# Shaping a minibinder against a YHS domain-containing protein

A tyrosine on a target helix marks this site on a YHS domain-containing protein from Pseudomonadota, offering a ring for packing and a hydroxyl for hydrogen bonding. Nearby, glycines leave the backbone accessible. The binder is a helical miniprotein of 93 residues.

Target sequence: MTLTRRRAIAIALASMTAGFPVLAEELISTDSSNLALSGYDPVAYFTQSKPVEGSPDINLEWQGANWQFASPEHRAMFADNPDKYAPRYGGFCAGGMSLGRKTVVDPEAWMIVDGKLFMGGSHGAIAYMEKDTDEKIAKADKNWETLGVTN

Starting binder: MREIFERIYRLVREVLRRVLRYFRDLPRDAREELRRVLRELREAIDRGDEERARDRAEWLFIALDTYARFLPPRERRESYRLLREVERLLDRL

Backbone model:
């Protein structure tokens, strides 16, 4: 890993680990370019059951973040019903949310439960969520009531 | 149960050391948060507060498993080996 890449990763990691009282409130997890979900198509998890990168040319602003899609059709589906396709907890890690922290996610680490998309910061975070899933979702939902508000 | 938590503590401390060594440019606040939670785990173990110890250990596991993703392949593989053992130990609680 190059020195420039190491610096960029360190900056990204710092934004993950700063406590919520110190960081500005965020409704959507984004990178420094205001890009949600690292540019991955949130609809594709539902329609194709796999992570699919979106295109910078097929995008939509929603909830203050830029979302990208693999097709105009997926963008239209998201625009019609964003609450259906957007990942829970603004796209922050569900495992982290169950434990009271906002953590960035790996687009390759995901699960769908009861028609809702959940992201993980790693495959280990998804494996954590896969055990006692309903209880951990309930904890994450409760923590999001506090961490997902702007004030 | 204390024996399992002591093993978890040593493993997460080692992964944290590796992460902090590699990401020397992490801001002070980020480094202090990780170290603080490690101290909280140590304190919970010392008090016999198993519920708290499990909570702090799971917190560290999620955080460190996420950080390890960004390590170079050799360091990542080594850290994941330790983290898989942490996960196995947590399942025994």
């Amino acid at each position: 890993m190059t020195l420039t890449r190491r610096r960029a990763i360190a900056i990204a990691l710092a934004s993950m680990t700063a406590g919520f009282p110190v960081l500005a409130e965020e409704l959507i997890s984004t990178d420094s370019s205001n890009l949600a979900l690292s540019g991955y198509d949130p609809v594709a998890y539902f329609t194709q059951s796999k992570p699919v990168e979106g295109s910078p040319d097929i995008n939509l602003e929603w909830q203050g973040a830029n979302w990208q899609f693999a097709s105009p059709e997926h963008r239209a589906m998201f625009a019609d019903n964003p609450d259906k396709y957007a990942p829970r907890y603004g796209g922050f890690c569900a495992g982290g949310m169950s434990l009271g922290r906002k953590t960035v996610v790996d687009p390759e680490a995901w699960m769908i439960v009861d028609g809702k998309l959940f992201m993980g910061g790693s495959h280990g975070a998804i494996a954590y969520m896969e055990k006692d899933t309903d209880e951990k979702i309930a904890k994450a939902d409760k923590n999001w009531e506090t961490l997902g508000v702007t004030n | 149960m204390r024996e399992i938590f002591e093993r978890i503590y040593r493993l997460v401390r080692e992964v944290l050391r590796r992460v902090l060594r590699y990401f020397r440019d992490l801001p002070r606040d980020a480094r202090e948060e990780l170290r603080r939670v490690l101290r909280e785990l140590r304190e919970a173990i010392d008090r016999g507060d198993e519920e708290r110890a499990r909570d702090r250990a799971e917190w560290l596991f999620i955080a460190l498993d996420t950080y390890a993703r960004f390590l170079p392949p050799r360091e990542r593989r080594e850290s994941y080996r330790l983290l898989r053992e942490v996960e196995r130990l947590l399942d025994r609680l």

All structures and effects described here are computed, and none has been confirmed by experiment. Each mutant is made from, and compared with, the best design so far, called the template.

## Helix 3 and its flanking contacts

Binder I62, on helix 3, nestles against target L99, A125 and Y128, while binder loop residue L26 touches target A10. What does L26K+I62A do?

The pair is predicted to be strongly deleterious, and the binder can no longer be placed reliably. Alanine probably leaves a hydrophobic gap, although the new lysine may share the blame.

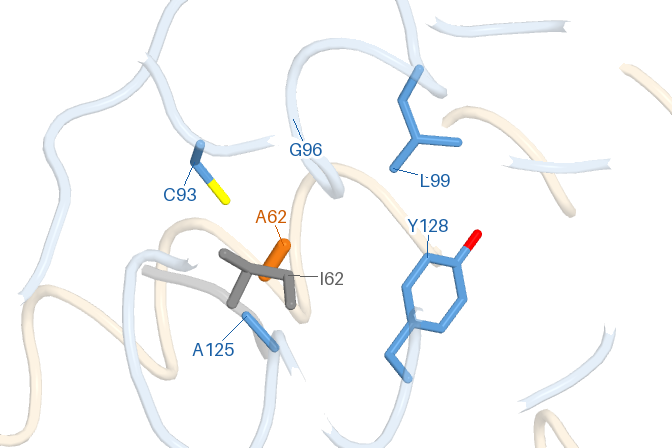
Binder edit I62A is shown near target L99, A125 and Y128, with the old side chain gray, the new one orange and target residues blue. Throughout, dashed lines are the polar contacts of just the one model drawn; the text goes by what most predictions agree on, which may be fewer bonds.

Binder R69 forms a salt bridge with target D106 and a hydrogen bond to the G121 backbone. How does R69L fare?

This edit is predicted to be highly deleterious, leaving no dependable binding mode. Leucine can supply neither polar interaction, which likely explains the loss.

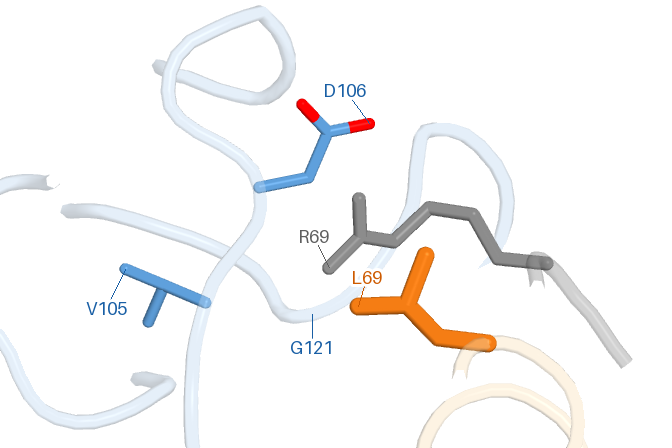
R69L appears beside target V105, D106 and G121.

Binder Y67 rests on target L13 and hydrogen-bonds to T17, while binder E87, on helix 4, pairs with target K131. What follows from Y67F+E87R?

The effect is predicted to be strongly deleterious, with the binder's position uncertain. Losing the hydroxyl could matter, as could placing a positive charge near a lysine.

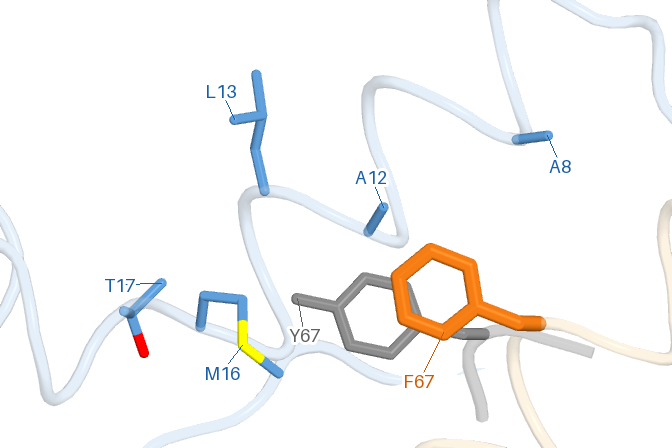
Y67F is drawn with target L13, M16 and T17.

Binder T66 sits against target T103 and G121. What happens with the longer side chain of T66Q?

Glutamine is predicted to be severely deleterious, and no trustworthy complex emerges. It may reach too far for a position so near the target backbone.

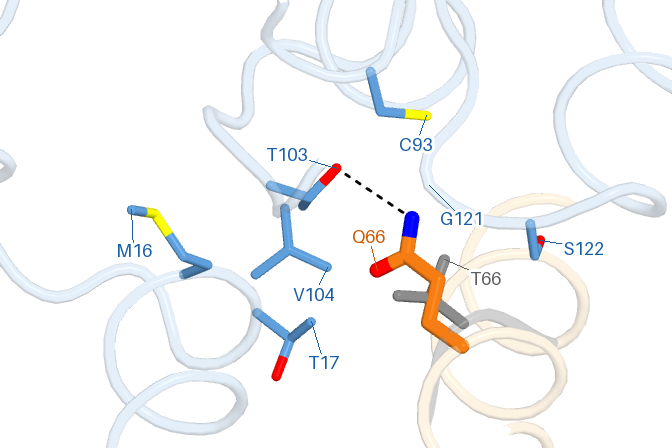
T66Q is shown among target T103, V104, G121 and S122.

Binder W59 lies against target R101, and binder I62 meets target L99, A125 and Y128. What is the effect of W59D+I62D?

Together they are predicted to be strongly deleterious, with no clear docking arrangement. Burying a carboxylate at position 62 is a plausible cost, but it cannot be separated from losing the tryptophan.

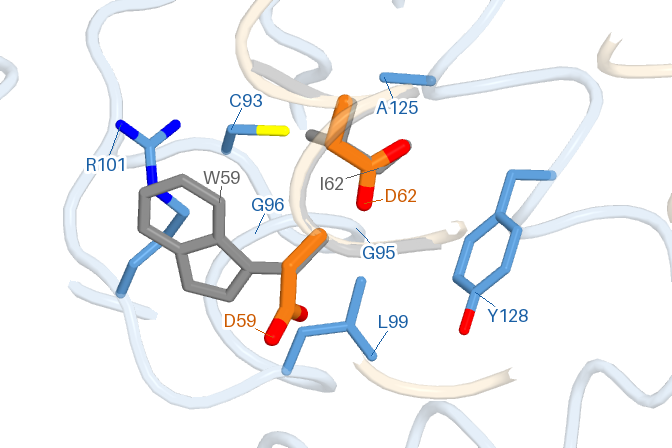
W59D+I62D is laid onto the template's pose near target L99, R101, A125 and Y128.

What does Y67F do alone, keeping the binder ring that meets target L13 and removing the hydroxyl that bonds to T17?

It is predicted to be highly deleterious, again without a reliable placement. The earlier double mutant therefore did not need E87R to fail. In this template, a ring stripped of its polar tip seems poorly tolerated.

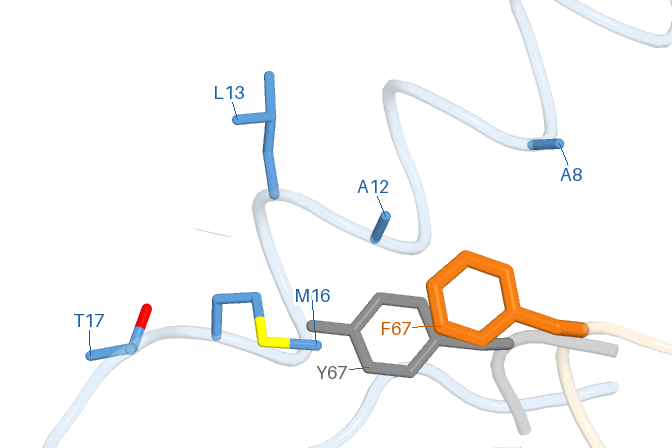
The single edit Y67F appears near target L13, M16 and T17.

Binder T66 still contacts target T103 and G121. How does T66N compare?

Asparagine is predicted to be strongly beneficial, and this mutant becomes the template. N66 touches target M16 and T103 and hydrogen-bonds to the backbone of V104 and G121. Elsewhere, binder W59 gains contact with target L99, and binder A63 with target R101. Being a methylene shorter than glutamine, asparagine probably holds its amide at a suitable distance from the target backbone.

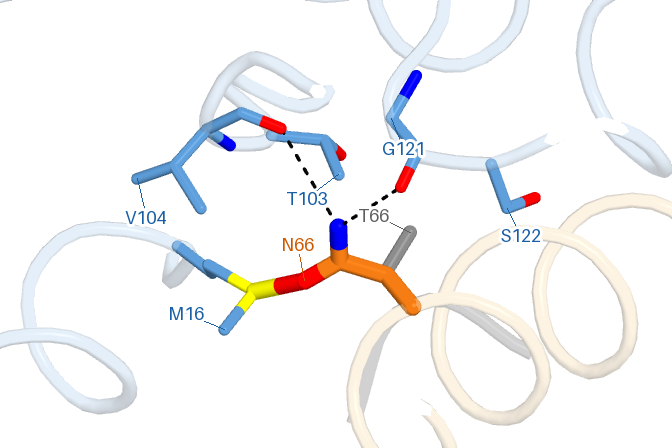
T66N is drawn with target M16, T103, V104 and G121.

## The edges of the interface and the central backbone patch

In the new template, binder Y67 leans on target L13 and M16, and binder E87 only grazes target G124 and A127. What comes of Y67R+E87Q?

The combination is predicted to be beneficial, and both edits are carried forward. The binder shifts, Q87 hydrogen-bonds to the target G124 backbone, and R67 has no lasting partner on the target. Binder I62 gains target G95, while binder F23 leaves target I9. The new bond may help, though neither edit is isolated. Tyrosine at 67 is dispensable here, perhaps because N66 now steadies the binder or because arginine keeps the position polar.

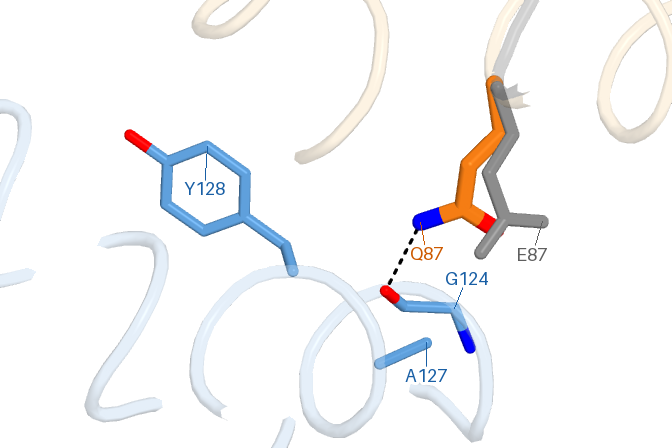
E87Q is shown beside target G124, A127 and Y128.

Binder W59 covers target L99 and R101, while binder N66 touches target T103 and bonds to the V104 and G121 backbone. How does W59Q+N66A turn out?

This mutant is predicted to be deleterious. In a shifted pose, Q59 retains target L99 and hydrogen-bonds to R101, whereas A66 simply touches G121. Binder E33 gains a salt bridge to target R101, and binder R54 approaches the like-charged target K131. Losing the backbone bonds is a likely cost, though the missing ring may contribute.

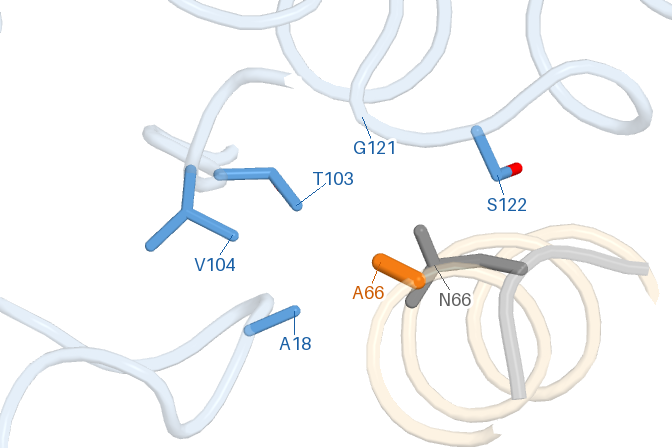
N66A appears with target T103, V104 and G121.

## Helix 3 from the L99 side to D106

Binder D55 just brushes target L99. Does D55E make a difference?

The edit is predicted to be neutral and is not kept. E55 makes the same glancing contact, and binder I62 loses target G95. Extra length with the same charge apparently matters little at this rim.

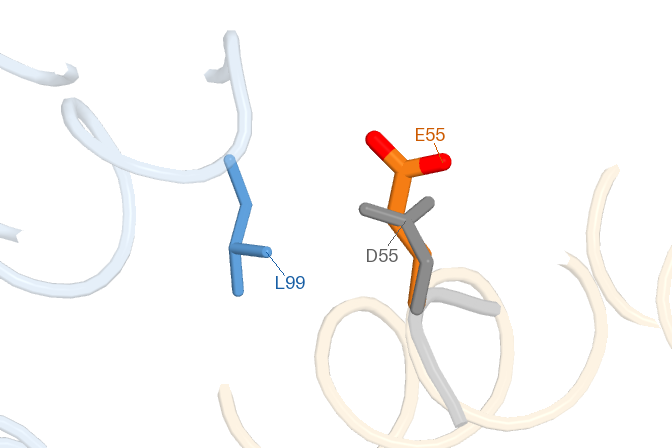
D55E is drawn next to target L99.

Binder E58 lies against target L99 and Y128 and hydrogen-bonds to that tyrosine. What does the charge reversal E58R bring?

Reversal is predicted to be severely deleterious, and the binding geometry becomes uncertain. Glutamate can accept a hydrogen bond from the tyrosine hydroxyl, a role that the bulkier arginine, a donor, probably cannot fill.

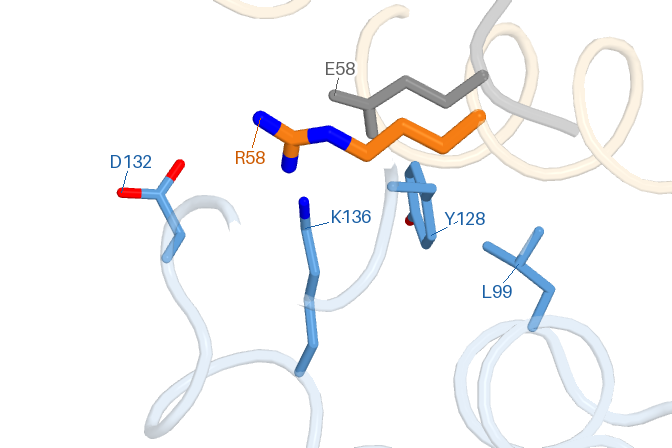
E58R is shown with target L99, Y128, D132 and K136.

Binder R69 now bonds to the target V105 backbone and pairs with D106, while binder E58 still engages target L99 and Y128. What about E58L+R69T?

These edits are predicted to be strongly deleterious, yielding no credible placement. Both remove charged groups that hydrogen-bond to the target, so either could be responsible.

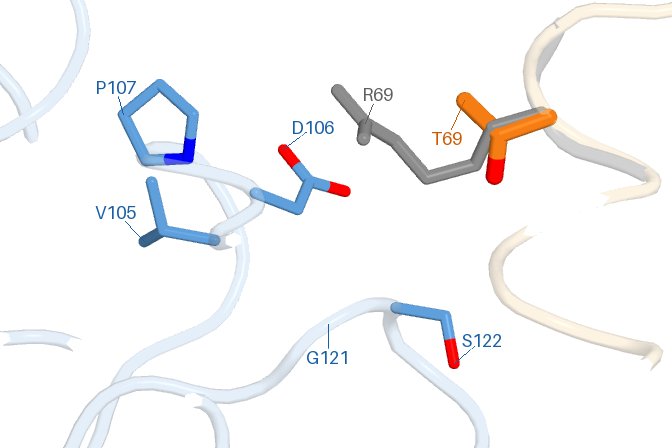
R69T is laid onto the template's pose near target V105, D106 and S122.

Binder W59 spans target L99 and R101, and binder D91, on helix 4, forms a salt bridge with target K131. What results from W59F+D91Y?

The outcome is predicted to be highly deleterious. F59 keeps target R101 but misses L99. Y91 touches target K131 and bonds to the A127 backbone, without the salt bridge. Binder N66 trades target T103 and V104 for packing against G121 and bonding to S122, and binder D65 stops packing against S122. The smaller ring, the lost charge or this rearrangement could each contribute.

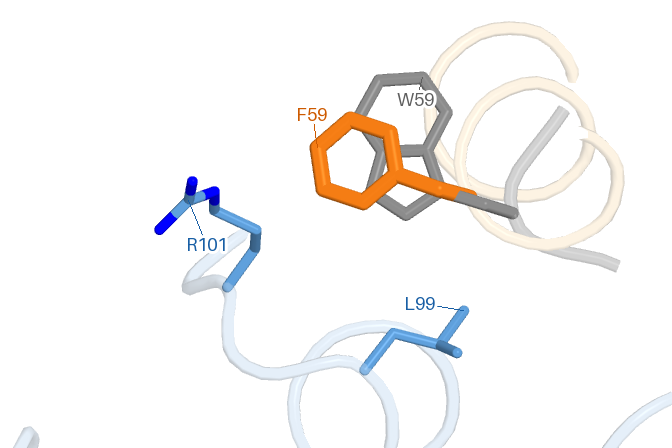
W59F appears beside target L99 and R101.

With binder R69 reaching target D106 and the V105 backbone, how does the polar edit R69N behave?

It is predicted to be strongly deleterious. N69 hydrogen-bonds to target D106 and the G121 backbone and touches S122, but the salt bridge is gone. Binder N66 gains contacts at target G121 and S122, while binder E58, I62 and D65 lose packing against target L99, G95 and S122, respectively. Taken with R69L, this suggests that arginine's charge and reach are what count.

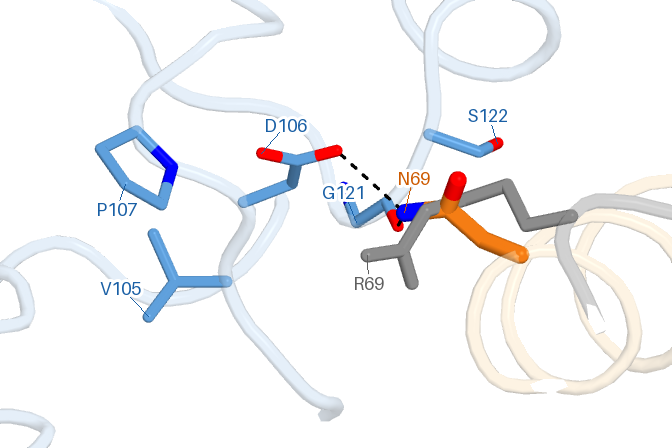
R69N is drawn with target D106, G121 and S122.

Binder R54, on helix 3, has no persistent contact with the target. What is the effect of R54K?

Lysine is predicted to be beneficial and joins the template. K54 also makes no lasting contact, while binder I62 loses target G95 and binder R69 loses its bond to the target V105 backbone. The contacts do not explain the gain.

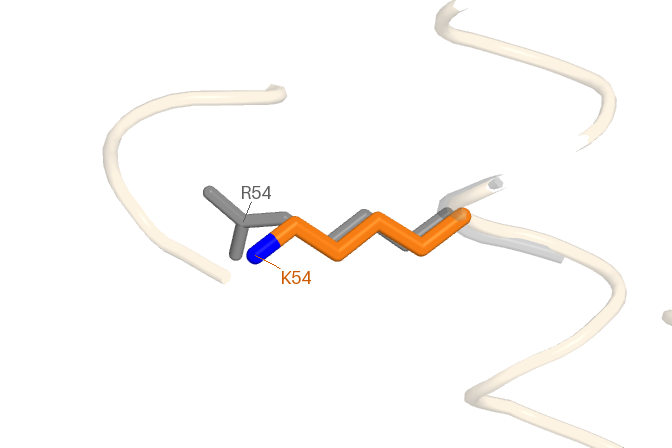
R54K is shown with no target residue close enough to draw.

## The whole interface

The best design carries R54K+T66N+Y67R+E87Q. Relative to the start, this set is predicted to be strongly beneficial, and the interface is modelled with confidence.

Final binder: MREIFERIYRLVREVLRRVLRYFRDLPRDAREELRRVLRELREAIDRGDEERAKDRAEWLFIALDNRARFLPPRERRESYRLLREVQRLLDRL

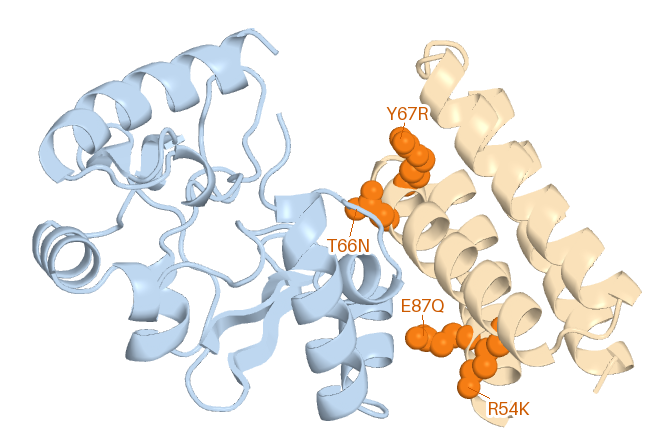
The final complex shows the target in pale blue, the binder in pale orange and side chains that differ from the start as orange spheres.

The predictions favor a binder whose helix 3 combines hydrophobic packing with well-placed polar groups. The clearest preferences are asparagine at 66 for the target V104 and G121 backbone, arginine at 69 for target D106, and glutamate at 58 for target Y128. Tryptophan at 59, over target L99 and R101, and isoleucine at 62, against target A125 and Y128, also appear favored, though they are tested only in paired edits.

Binder F61, A63 and D65 add contacts that remain untested. On helix 4, Q87 reaches the target G124 backbone and D91 lies against target K131, with neither contribution isolated. Lysine is favored over arginine at binder position 54 for no visible reason.

The predictions disfavor uncharged replacements at 69, a positive charge at 58, glutamine at 66 and, in the starting context, phenylalanine at 67. Less certainly, they also argue against alanine at 66 and smaller or acidic side chains at 59 and 62.